# Designing a minibinder for a Colwelliaceae outer membrane beta-barrel protein

Target sequence: MLNIKVATLTSLLLTSFVVFAEQPSNSEDNSTQVALDKQWQVGIGTYALVLEPDDSDYDEDEFTGYNLSLTYGATDNVAIKASYYDTEHDDFSQLELSGCELQLLAGTGLASTGFKIYGSFGFYSESMEYDDIDEDFSGAQLGGGIGYNWEQVALDFTLSLRTTSDYEDFAEIDDISAATSSLNIAYRF

Starting binder: DELEEKFFDFLEKNPDQKEPLLAIYLVFKKLIDYFDDGGSSLGKFVKKQMKFFFKFIAILNSQ

Computed backbone of the complex, before any changes:
């Protein structure tokens, strides 16, 4: 089952929350404080959305395309990410999904050079277009990411699981799993 | 193949980045195996993402 596999991997990626929660919250040392330089990242990348009914009698739907993202690292451990994606169904290119995401990132390495790993929680708002039919879907998503920040560029790989009640209502199917994945390259400034 | 060889060549030239970038590579490999075992189409997508990762490293290596 896709949702079990993605939930398992998402849970492993959320290990960064445990590391983040164990970090001291005391910031009294002003002589060794890390300077937050290049707190912004603007990036583009791949995007996939997979919708899989739990009932094996139904086929999964895969949408692929691209995303544009903007991330602000408030600290090395907390960031806010806004993104826009535009995808097409792999078999029916006239069936399009596009939308936006607003997510809180928590982890390590978000605003400094080197390795980064994080969990994510946020919301999506999405539109489906097919001929004269327009439908809107929204909900929450929970996921994680791993990446690397170079001096001027960054790379991120992400996986997320979405709430699905709007998808289930539209398709009139009781149990649908929804997962997303992306690989982004970003400019840091 | 050629991209993968260039990736490992970059790691040898940049030992301070080797362990984190190798960790990202191993994550790709593990995910591909995990999704392929379940027959998920995400496995094919992660393979494409790994190729883009290698292409990006090759660009860095050419500088």
């Amino acid at each position: 089952m896709l949702n079990i596999k993605v939930a398992t991997l998402t849970s492993l990626l959320l290990t960064s929350f445990v590391v983040f929660a164990e970090q001291p919250s005391n910031s009294e040392d002003n002589s060794t404080q890390v300077a937050l330089d290049k707190q912004w990242q603007v990036g583009i990348g791949t995007y996939a959305l997979v919708l899989e009914p739990d009932d094996s009698d139904y086929d999964e739907d895969e949408f692929t395309g691209y995303n544009l993202s903007l991330t602000y690292g408030a600290t090395d451990n907390v960031a806010i990410k806004a993104s826009y994606y535009d995808t097409e169904h792999d078999d029916f290119s006239q069936l399009e999904l596009s939308g936006c995401e607003l997510q809180l990132l928590a982890g390590t390495g978000l605003a400094s050079t080197g390795f980064k790993i994080y969990g994510s929680f946020g919301f999506y708002s999405e539109s489906m277009e097919y001929d004269d039919i327009d439908e809107d879907f929204s909900g929450a998503q929970l996921g994680g990411g791993i990446g690397y920040n170079w001096e001027q560029v960054a790379l991120d790989f992400t996986l997320s699981l979405r709430t699905t009640s709007d998808y289930e209502d539209f398709a009139e199917i009781d149990d649908i799993s929804a997962a997303t994945s992306s690989l982004n390259i970003a400019y840091r400034f | 193949d050629e991209l993968e060889e260039k990736f490992f060549d970059f790691l040898e030239k940049n030992p301070d980045q080797k362990e984190p970038l190798l960790a990202i590579y191993l994550v790709f490999k593990k995910l591909i195996d995990y999704f392929d075992d379940g027959g998920s189409s995400l496995g094919k997508f992660v393979k494409k993402q790994m190729k883009f990762f290698f292409k990006f490293i090759a660009i860095l290596n050419s500088q």

All structures here are computed, and each change in binding reflects a model's judgement of the variant's interface rather than a measurement.

## The edges of the interface

Is a variant with P20V in binder helix 2 and F52Y in helix 3 expected to keep, gain or lose binding?

Result: It is predicted to lose binding. Originally P20 rests against target F115 and Y148, and F52 against target L183. The variant cannot be placed reliably, and neither mutation can be blamed alone.

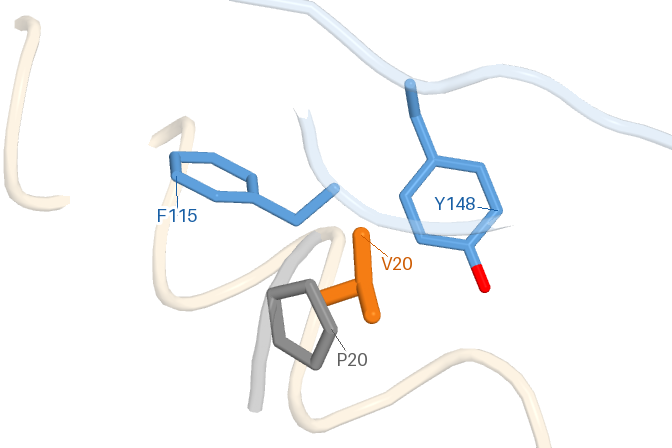
P20V beside target F115 and Y148, with the old side chain gray, the new one orange and target residues blue. Each close-up shows one of several predicted models, with close polar atoms joined by dashes; the text follows the consensus of the predictions, so the two can differ.

Is weaker binding expected from I57D, in helix 3?

Result: Yes, weaker binding is predicted. I57 lies against target W150, and the aspartate variant finds no dependable placement. A charge probably suits that aromatic surface poorly.

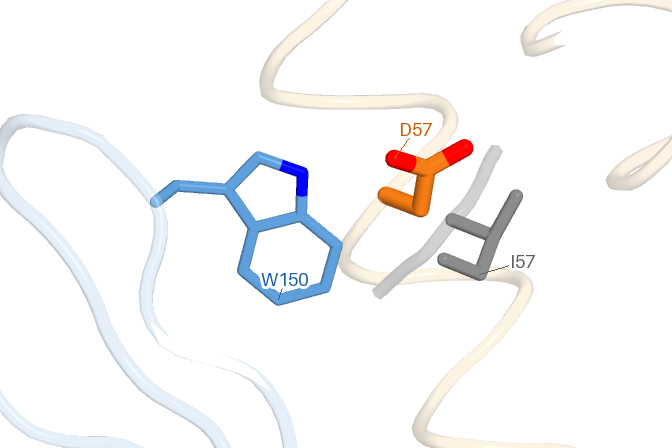
I57D near target W150, with the variant laid onto the earlier pose.

How does F35Y, in helix 2, alter the interaction?

Result: The predicted interaction is diminished. F35 touches K5, V6 and L9 of the target's N-terminal helix, but with tyrosine the docking becomes uncertain. The added hydroxyl may be hard to accommodate on so long a side chain.

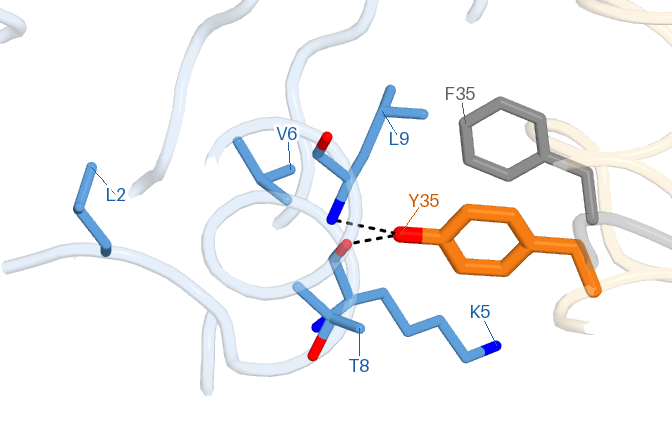
F35Y near target K5, V6 and L9.

Is F53H, in helix 3, expected to keep, gain or lose binding?

Result: A loss is predicted. F53 meets target L155, while the histidine variant has no trustworthy binding position. A more polar ring is plausibly a poorer partner for leucine.

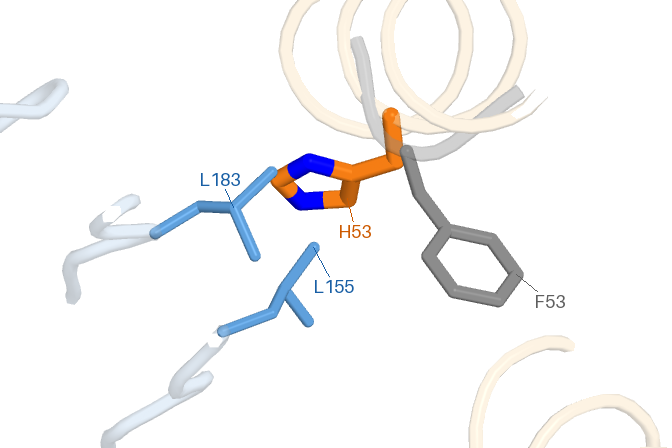
F53H near target L155 and L183, with the variant laid onto the earlier pose.

Is the variant with Q17I, in helix 2, predicted to bind less well than the working design?

Result: Yes, weaker binding is expected. Q17 touches target Y148 and hydrogen-bonds to target W150. Isoleucine's side chain cannot form that bond, which may be why the model no longer settles on a placement. The starting binder remains the working design.

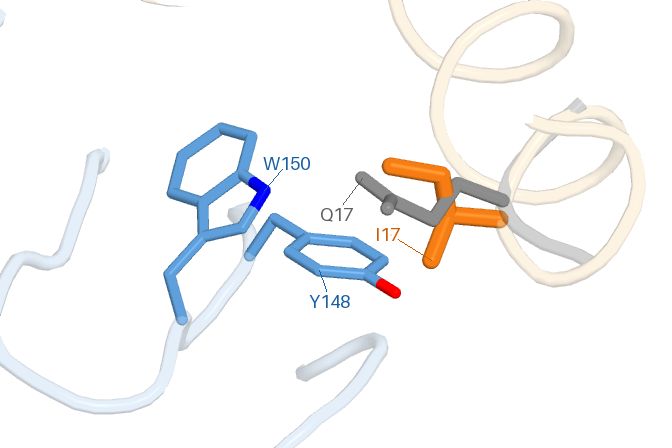
Q17I near target Y148 and W150, with the variant laid onto the earlier pose.

## Across the barrel strands

What do A23F in helix 2 and F45L in helix 3 together do to the interaction?

Result: The predicted interaction is greatly enhanced, and both mutations enter the working design. A23 has no lasting contact, whereas F23 reaches target F115. L45 keeps target A48 and T64 but gives up T46, Y47 and S181, while binder Q49 gains a hydrogen bond to the backbone of target S181. The new aromatic pairing, a better fit for the smaller leucine, or both could be responsible.

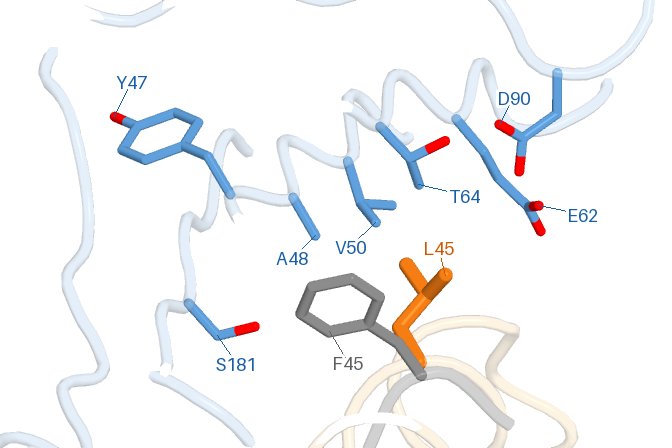
F45L near target A48, T64 and S181.

Is binding expected to be kept, gained or lost with Q17T in helix 2 and F56V in helix 3?

Result: A large loss is predicted. T17 loses glutamine's contacts with target Y148 and W150. F56 spans target W150, V153, L155 and I185, but V56 only grazes I185, and the binder shifts. Both side chains may be too short, though their effects cannot be separated.

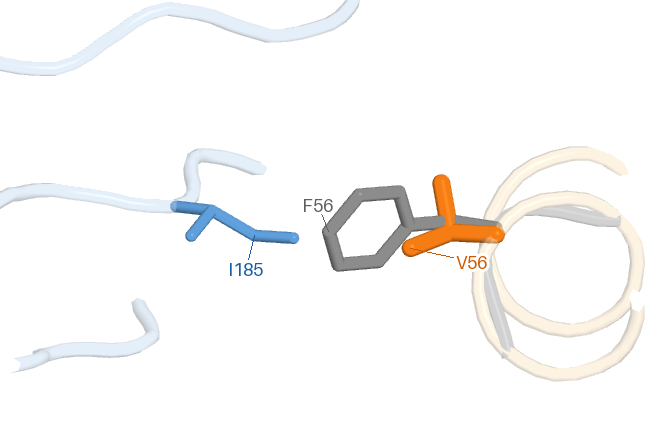
F56V near target I185, with the old binder laid onto the new pose.

Would Q49H, in helix 3, be expected to weaken binding?

Result: Yes, much weaker binding is predicted. Histidine retains glutamine's hydrogen bonds to target T46 and S181 and adds contacts with target Y47 and F157. However, binder Q17 and L21 lose target Y148, and binder I24 loses target F115. The local contacts do not explain the drop; the rigid ring may disturb the wider fit.

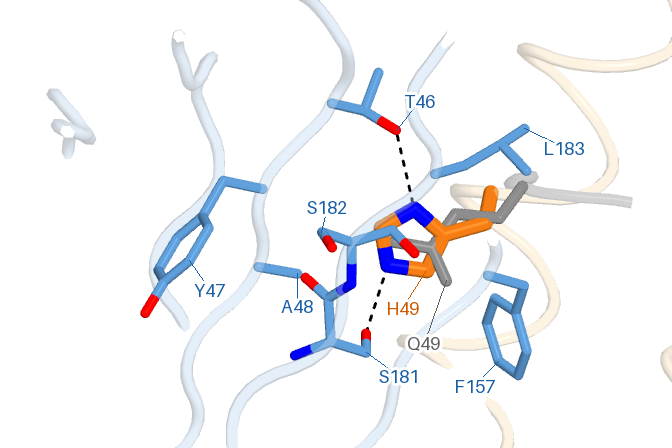
Q49H among target T46, F157, S181 and L183.

How does F52Y on its own alter the interaction?

Result: The modelled interaction is enhanced, and the mutation is carried forward. Both rings lie against target T46, and binder F53 gains target L183. The hydroxyl may suit this polar neighbor, although no new hydrogen bond appears. This casts suspicion on P20V in the earlier pair, but the working design has changed since then.

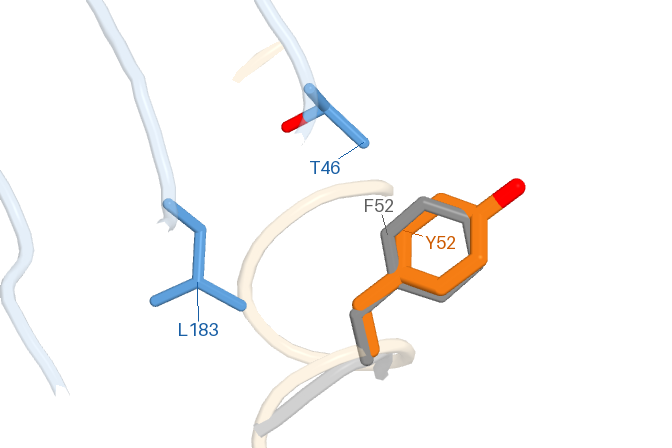
F52Y near target T46 and L183.

## Helix 2 and the turn into helix 3

Is V27P in helix 2, with S41T in helix 3, predicted to keep, gain or lose binding?

Result: A large loss is expected. Position 27 still touches target I146, but T41 trades serine's hydrogen bonds to target E60 and E62 for contact with target V50, and the binder moves. Proline may distort the helix, or the lost bonds may matter.

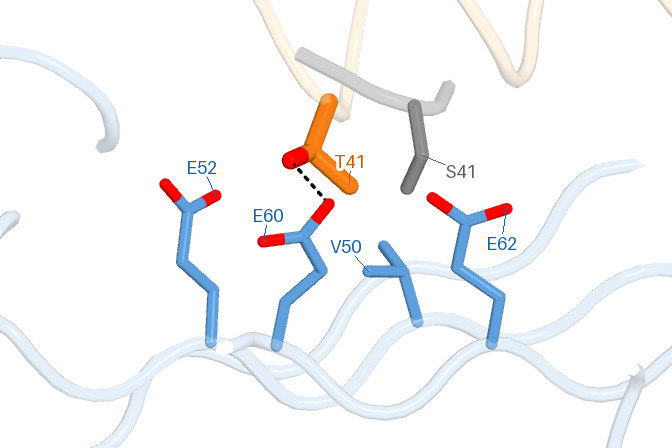
S41T near target V50, E60 and E62.

Is the F35N variant expected to bind less well than the working design?

Result: No, comparable binding is predicted, and the mutation is not adopted. F35 now touches target L2, V6, L9 and L159. N35 holds none of these, but the binder shifts, bringing its P20 against target W150 and its I24 against target L155, which may compensate. Losing the ring thus seems easier to tolerate than enlarging it, though F35Y was made on an earlier design.

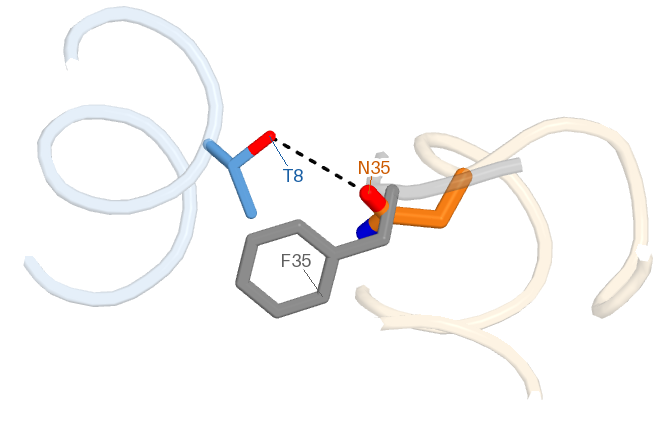
F35N near target T8, with the old binder laid onto the new pose.

What does L31M, in helix 2, do to the interaction?

Result: The predicted interaction is greatly diminished. Methionine keeps leucine's contacts with target L9 and F157 and adds target L159. Meanwhile binder F35 loses target L159, binder V46 loses target F157, and binder K44 loses its salt bridge to target E62. The longer chain may displace its neighbors.

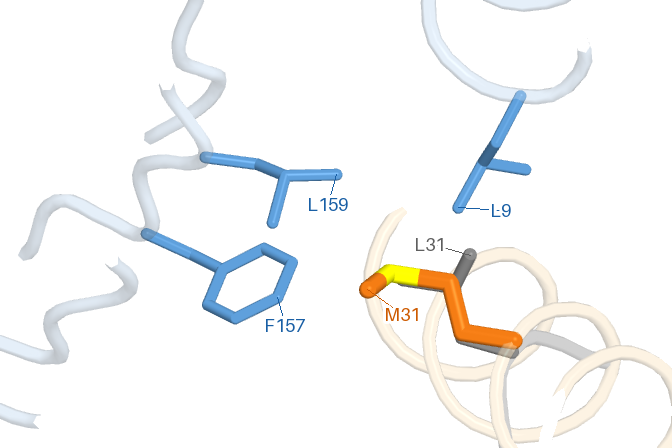
L31M near target L9, F157 and L159.

Is I24F, in helix 2, expected to keep, gain or lose binding?

Result: It is predicted to gain binding, and it joins the working design. I24 touches target F115, I146 and G147. As the binder shifts, F24 leaves F115 and extends to target L155, D156 and F157. Because target G147 has no side chain, it probably leaves room for a broad ring.

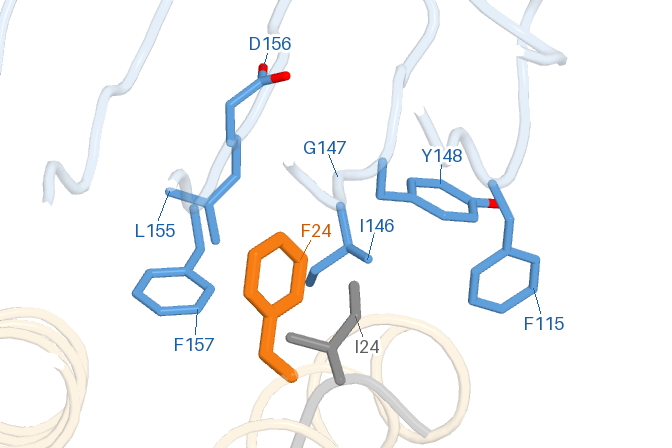
F24 replacing I24 near target I146, G147, L155 and F157.

Is weaker binding predicted for V27T in helix 2 with G39S in the following loop?

Result: No, similar binding is expected, and neither mutation is kept. Threonine, shaped much like valine, still meets target I146. Neither residue at position 39 makes lasting contact with the target.

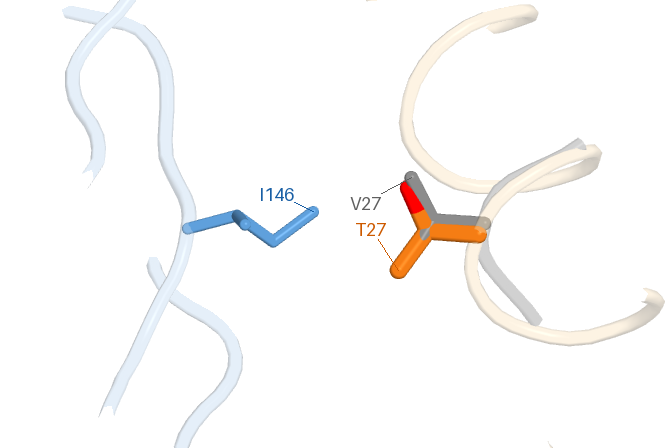
V27T beside target I146.

How do D16E and Y34F, both in helix 2, alter the interaction?

Result: The predicted interaction is about the same, so neither is adopted. Position 16 stays out of steady contact. F34 keeps the contact and backbone hydrogen bond with target K5 and adds target T8, suggesting that the hydroxyl is dispensable.

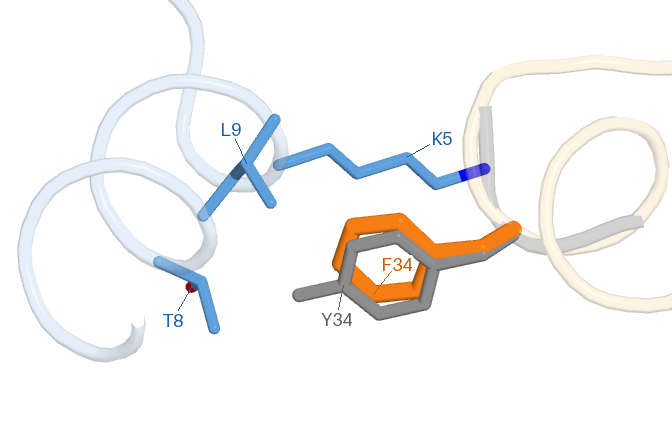
Y34F near target K5, T8 and L9.

## The whole interface

The best design carries A23F, I24F, F45L and F52Y. It has a confidently modelled interface and is predicted to bind far better than the starting binder.

Final binder: DELEEKFFDFLEKNPDQKEPLLFFYLVFKKLIDYFDDGGSSLGKLVKKQMKYFFKFIAILNSQ

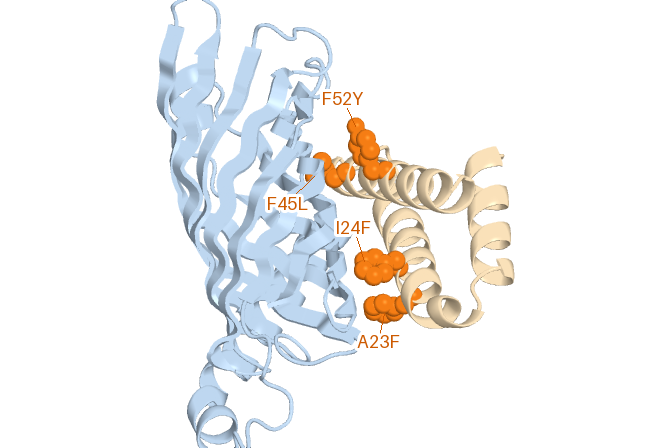
The final complex, with the target pale blue, the binder pale orange and side chains that differ from the start as orange spheres.

The predictions favor hydrophobic side chains shaped to the barrel's strands. On binder helix 2, these are F24 over target G147, F23 against target F115, and leucine rather than methionine at 31. On helix 3, they are L45 across target A48 and V50, F53 against target L155, and nonpolar residues at 56 and 57. Support for F23, L45 and F56 comes only from paired mutations.

Polar groups are favored at particular spots: binder Q17 bonding to target W150, Q49 bonding to target T46 and S181, and Y52 beside target T46. Binder positions 16, 34 and 39 appear tolerant of conservative changes.

The predictions disfavor aspartate at 57, histidine at 49 or 53, isoleucine at 17 and tyrosine at 35, and they suggest caution with proline at 27. Extra contacts at one position seem to help only when the rest of the binder still fits.